Substitutions in a minibinder directed at an actinomycete dehydratase

Target, a dehydratase from unclassified Actinomycetes (possibly one domain of the protein): MNKKIESQGLWFEELTVGLVIQHDIKHTVLESENEDFCLKTHNPQPLHLDPKFAATTVFGQRIVNSLLTLSLAVGVSVRDTTLGTTVANLGFEETTFPNPVFLDDTLSFETEVVDSRASSSRPETGIVTFEHRVFNQMGNLVCRCRRNALMHRRPSTQKPVGGTDV

Starting binder, 70 residues: MELIDIVKIEAAGRNYQVELLRNEDGIYVVNKLETGGGPEKLSQIRYAAKEYDLAVSLFERVIRRVRALN

The site centres on a target strand running from Gly18 to Gln22, flanked by loops and by helical residues including Glu14 and Asp80. The binder's fourth strand pairs with it through backbone hydrogen bonds, from Arg46 to target Gln22 and from Ala48 to target Val20, while binder Ile45 and Tyr47 lie against target Ile21. The binder's helix covers target Leu10, Glu14 and Leu19. All structures and outcomes here are computed, not measured, and may be mistaken. Each mutant is built on the running best, initially the starting binder.

Model output for p.Tyr47Gln/p.Lys50Leu/p.Glu51Gln: severely impaired binding to the target. Binder Gln47 gives up tyrosine's contact with target Ile21 and hydrogen-bonds to target Thr16, which loop residue 51 releases. Binder Leu50 makes no lasting contact. Uncovering the hydrophobic Ile21 is a plausible cost, though the substitutions are not separated.

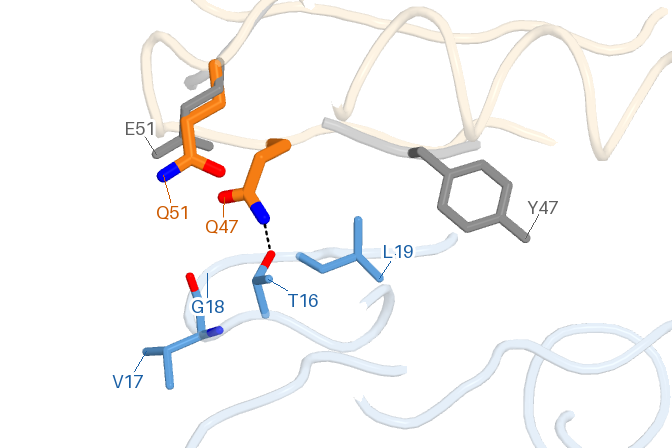
Substitutions p.Tyr47Gln/p.Glu51Gln near target Thr16 to Leu19, with the old binder laid onto the new pose (old side chains gray, new orange, target residues blue). In every panel, a dashed line is a polar contact in that particular model; the description keeps to bonds found in a majority of the models.

Mutant: p.Ala48Asn/p.Glu60Tyr/p.Arg61Lys; predicted classification: affinity-neutral. Binder Asn48 keeps the backbone bond to target Val20, and helix position 60 stays off the interface. Binder Lys61 loses arginine's salt bridge to target Glu14 but still touches Leu10 and bonds to the neighbouring loop backbone, suggesting that the bridge is dispensable.

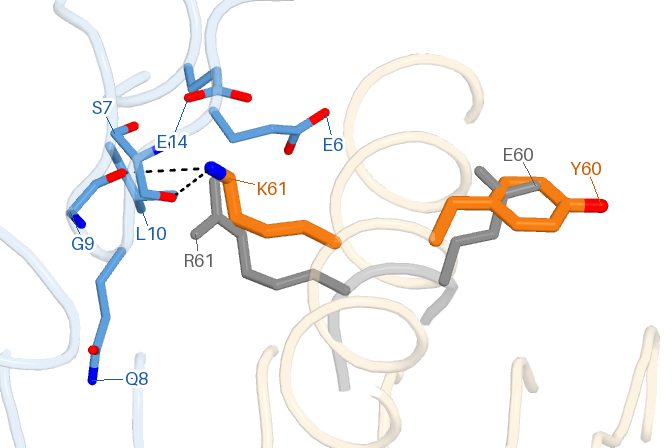
Substitutions p.Arg61Lys/p.Glu60Tyr with target Glu6 to Leu10 and Glu14.

Predicted binding verdict, p.Lys32Arg/p.Leu54Tyr/p.Leu58Tyr in the binder: greatly worsened. The complex cannot be placed reliably, so new contacts are unknown. Previously, binder Lys32 paired with target Asp24, Leu54 lay against target Glu14 and Leu19, and Leu58 against target Leu10. Two aromatic rings may be too bulky for this helix face.

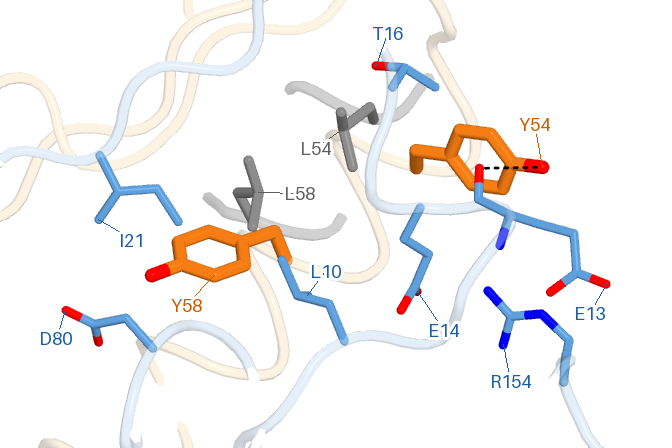
Substitutions p.Leu54Tyr/p.Leu58Tyr with target residues including Leu10, Glu14 and Ile21.

According to the prediction, the p.Gly36Asp/p.Ala48Ser variant binds the target better than the running best, and replaces it. Binder loop position 36 has no persistent target contact before or after, and Ser48 makes the same backbone bond to target Val20 as alanine. The contacts do not explain the gain.

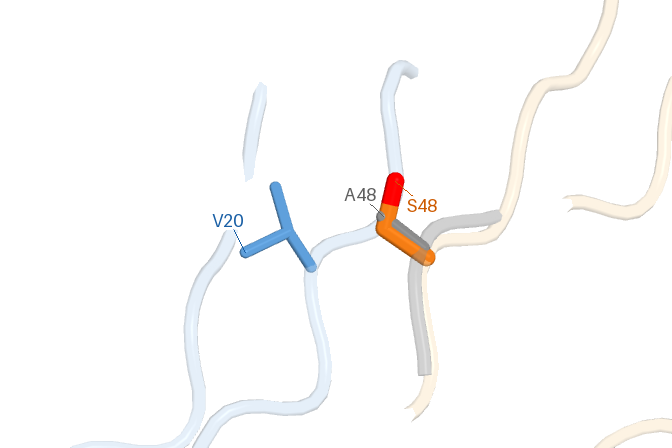
Substitution p.Ala48Ser beside target Val20.

Carrying p.Ser48Tyr/p.Arg65Leu, the modelled complex appears about as stable as the running best, which stays. Binder Tyr48 adds packing against target Val20 and Gln22 and a hydrogen bond to Gln22. On the helix, Leu65 trades arginine's contacts with target Gln8 and Asp80 for one with Glu6, and binder Glu51 releases target Thr16. Gains and losses may cancel.

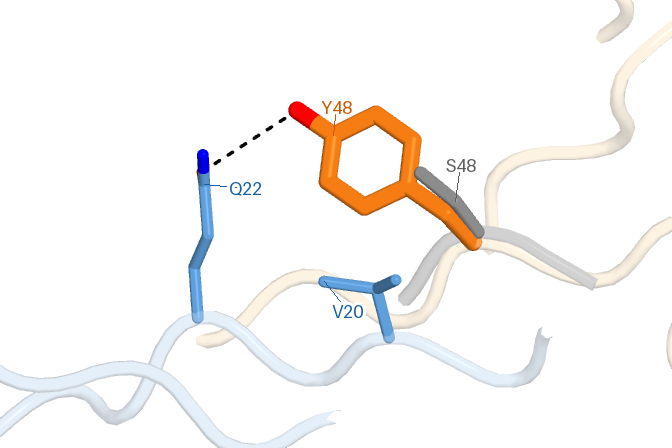
Substitution p.Ser48Tyr with target Val20 and Gln22.

Entry p.Gln44Tyr/p.Lys50Asn/p.Leu54Tyr, binder against the target: a large predicted regression from the running best. No dependable pose emerges. Binder Gln44 had only grazed target His23 and Asp24, while Lys50 rested on target Gly18 and Leu54 on target Glu14. Tyr54 is common to both unplaceable mutants so far, which casts suspicion on it without isolating it.

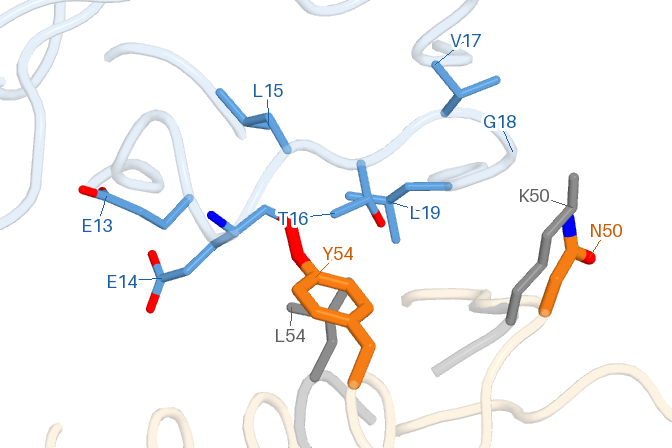
Substitutions p.Leu54Tyr/p.Lys50Asn with target Glu13 to Leu19.

Model output for p.Glu51Asn/p.Arg61Leu: strongly impaired binding to the target. Binder Asn51 no longer reaches target Thr16. Binder Leu61 touches target Glu14 but loses the salt bridge, the Leu10 contact and the bonds to the backbone of Ser7 and Gly9, and the pose shifts. Since lysine was tolerated here, a long hydrogen-bond donor may be what anchors the helix.

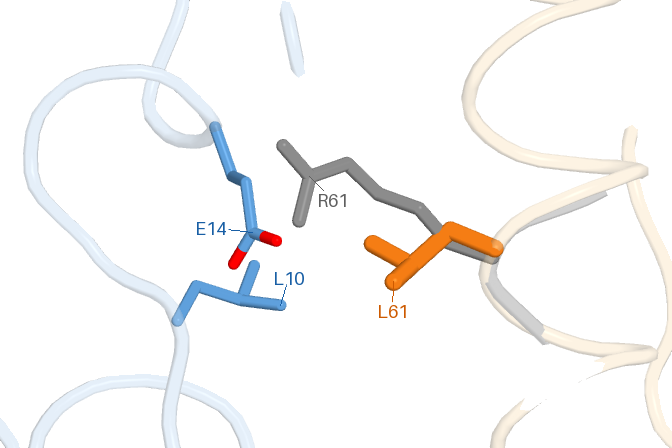
Substitution p.Arg61Leu with target Leu10 and Glu14, the old binder laid onto the new pose.

Mutant: p.Ser48Met/p.Leu54Arg/p.Ser57Arg; predicted classification: strongly affinity-reducing. Binder Met48 retains its backbone bond and adds contact with target Val20 and Gln22, much as the tolerated tyrosine did. On the helix, Arg54 moves from target Glu14 to Thr16, and Arg57 loses serine's hydrogen bond to Glu14. Neither arginine pairs with that acid, so crowding by these long side chains is a possible cause.

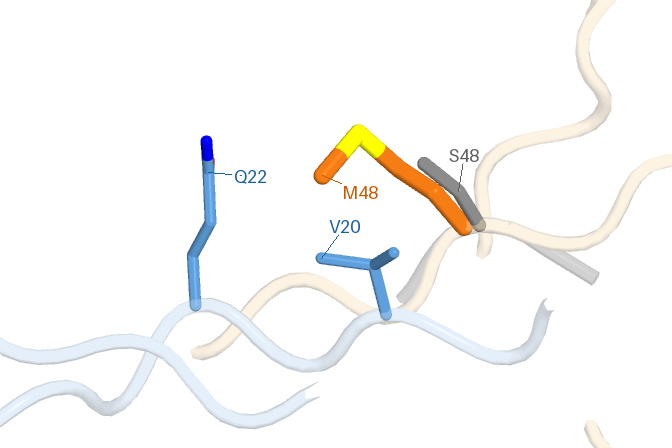
Substitution p.Ser48Met with target Val20 and Gln22.

Predicted binding verdict, p.Glu51Phe/p.Arg65Glu in the binder: steady. Binder Phe51 replaces the hydrogen bond to target Thr16 with packing on the same residue. Binder Glu65 turns the salt bridge with target Asp80 into a meeting of like charges. That the running best is still matched suggests this bridge contributes little, unless Phe51 compensates.

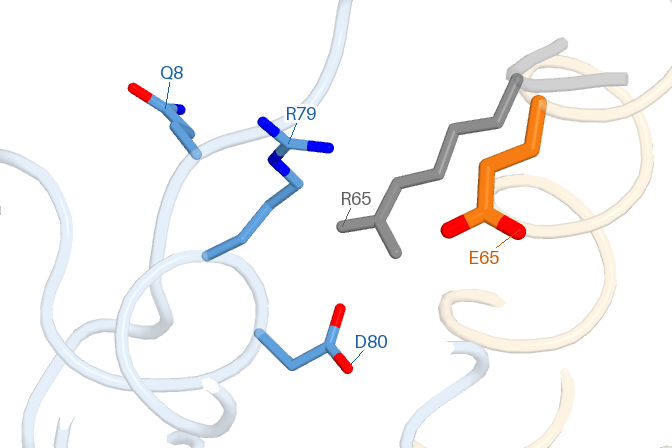
Substitution p.Arg65Glu with target Gln8, Arg79 and Asp80.

According to the prediction, the p.Ala49Leu/p.Glu51Tyr/p.Leu54Ile variant binds the target about as well as the running best, which is kept. Binder Leu49 and Tyr47 now rest on target Leu19, Tyr51 packs against target Thr16 in place of a hydrogen bond, and Ile54 touches target Glu14 and Thr16. The extra packing brings no evident gain, but position 54 appears to accept another aliphatic residue of leucine's size.

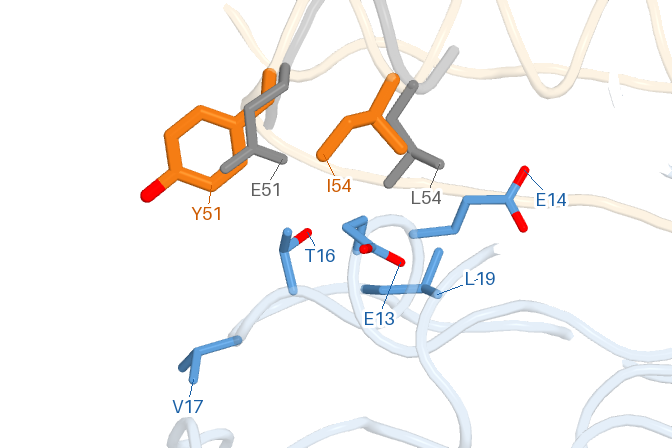
Substitutions p.Leu54Ile/p.Glu51Tyr with target residues including Glu14, Thr16 and Leu19.

Carrying p.Ile45Leu, the modelled complex appears far more stable than the running best, and this mutant takes over. The binder's strand residue 45 moves from target Ile21 to His23 and Asp24, and binder Glu51 adds packing against target Thr16. This gain belongs to one substitution. Leucine branches farther from the backbone than isoleucine, which probably fits it better to the loop beyond the target strand.

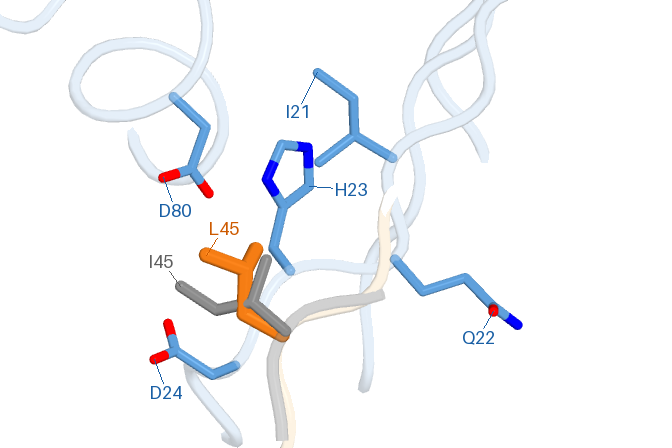
Substitution p.Ile45Leu with target Ile21 to Asp24 and Asp80.

Entry p.Arg14Asn/p.Leu33Ile/p.Val62Glu, binder against the target: a predicted improvement on the running best, and carried forward. Binder strand positions 14 and 33 remain off the interface, and helix residue Glu62 brings a like charge near target Asp80. Binder Arg61 loses its salt bridge to target Glu14 and gains a bond to the backbone of target Arg79. These changes offer no clear explanation for the gain.

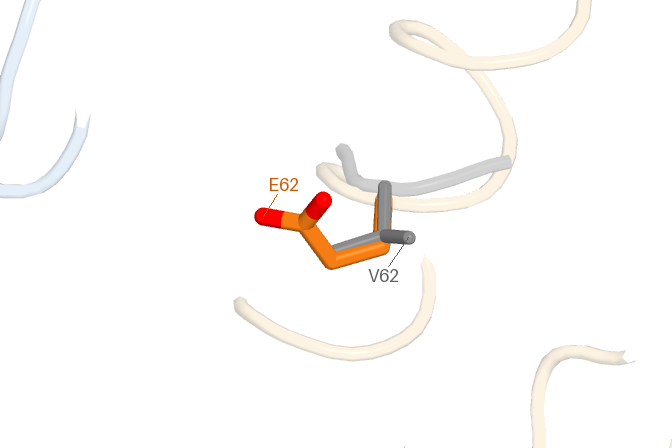
Substitution p.Val62Glu, with no target residue close enough to be drawn.

Model output for p.Tyr47Phe/p.Leu58Phe: severely impaired binding to the target. The pose is too uncertain for contacts to be read. Binder Tyr47 had covered target Ile21, and Leu58 target Leu10. An aromatic residue at 58 again accompanies an unresolved complex, consistent with limited room, although loss of the Tyr47 hydroxyl may also matter.

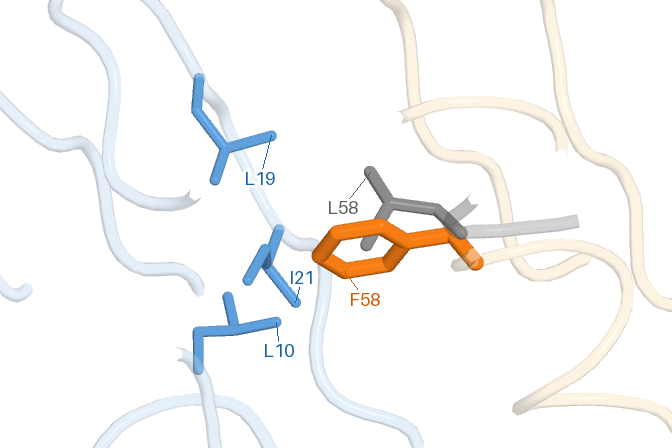
Substitution p.Leu58Phe with target Leu10, Leu19 and Ile21.

Mutant: p.Lys50Arg/p.Leu69Ile; predicted classification: affinity-neutral. Binder Arg50 only brushes target Val17 and Gly18, as lysine did, and Ile69 at the helix end loses leucine's contact with target Lys4. Both positions seem peripheral, and the running best stands.

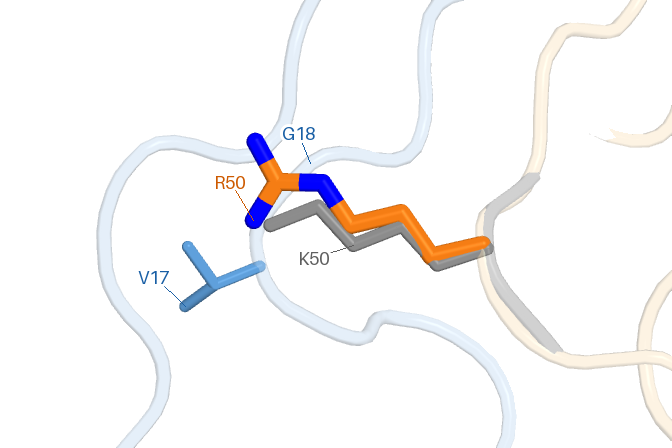
Substitution p.Lys50Arg with target Val17 and Gly18.

Predicted binding verdict, p.Leu45Asp/p.Arg65Met in the binder: greatly worsened. Binder Asp45 leaves target His23 and Asp24 and scarcely reaches Gln22. Binder Met65 gives up arginine's contacts with target Ser7 and Arg79 and its salt bridge to Asp80. Earlier mutants tolerated leucine and glutamate at 65, so the likelier cause is Asp45, which removes hydrophobic packing and is ill suited to sit beside the acidic Asp24.

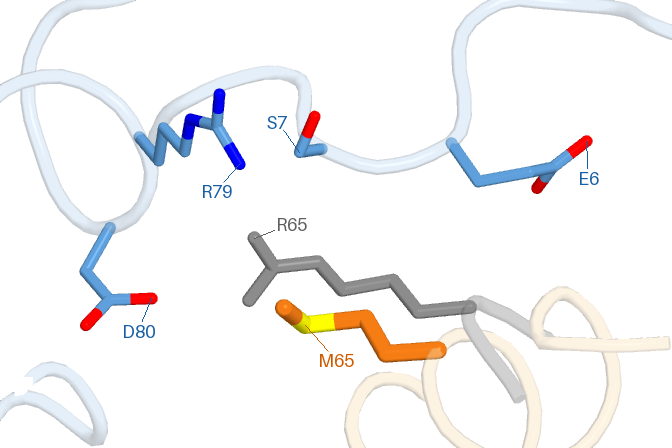
Substitution p.Arg65Met with target Glu6, Ser7, Arg79 and Asp80.

According to the prediction, the p.Ser48Pro variant binds the target far worse than the running best. Binder Pro48 touches target Val20 and keeps a backbone bond to it, but binder Leu45 loses target His23 and Glu51 loses its hydrogen bond to target Thr16. Proline has no amide hydrogen and restricts the backbone, so it probably distorts the paired strand and displaces residues on either side.

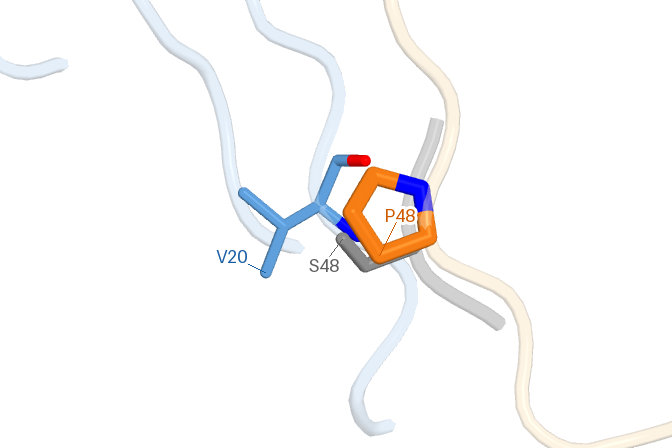
Substitution p.Ser48Pro beside target Val20.

Carrying p.Tyr47Leu/p.Ser48Arg, the modelled complex appears much less stable than the running best. Binder Leu47 still touches target Ile21, and Arg48 keeps the backbone bond to target Val20. The contacts leave the loss unexplained, though every mutant that replaces Tyr47 fares badly.

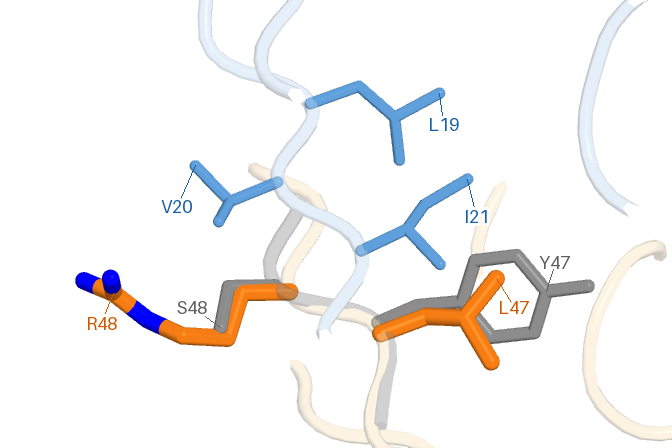
Substitutions p.Ser48Arg/p.Tyr47Leu with target Leu19, Val20 and Ile21.

The best design overall carries p.Arg14Asn/p.Leu33Ile/p.Gly36Asp/p.Ile45Leu/p.Ala48Ser/p.Val62Glu. It is predicted to bind far better than the starting binder, with a confidently modelled interface.

Final binder: MELIDIVKIEAAGNNYQVELLRNEDGIYVVNKIETDGGPEKLSQLRYSAKEYDLAVSLFEREIRRVRALN

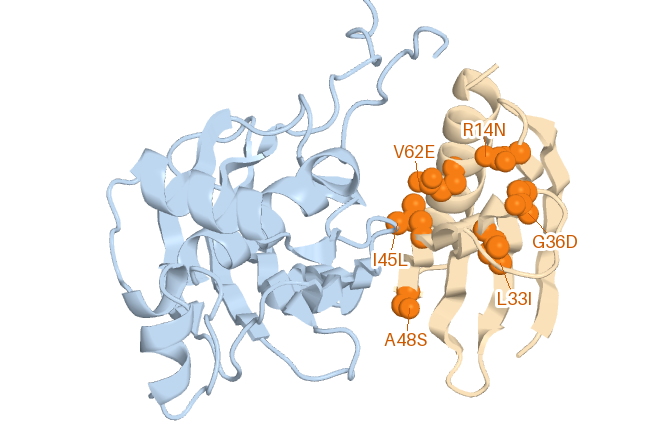
The whole final complex, with the target pale blue, the binder pale orange and side chains that differ from the start as orange spheres.

For this target, the predictions favor a binder strand that pairs, through positions 46 and 48, with the backbone of target Gln22 and Val20. The clearest side-chain preference is for leucine at binder position 45, against target His23 and Asp24. Tyrosine at 47, over target Ile21, also appears important, although it is never replaced alone. Serine serves at 48, where asparagine and tyrosine are tolerated in earlier designs. Binder loop position 51 seems to need a side chain that reaches target Thr16, as glutamate or an aromatic ring does.

On the binder helix, the predictions favor medium-sized aliphatic residues at 54 and 58, against target Glu14 and Leu10, and arginine or lysine at 61 to bond to target backbone. Salt bridges to target Glu14 and Asp80 appear optional. They disfavor proline at 48 and, on evidence from combined substitutions only, aspartate at 45, tyrosine or arginine at 54, aromatic residues at 58 and leucine at 61.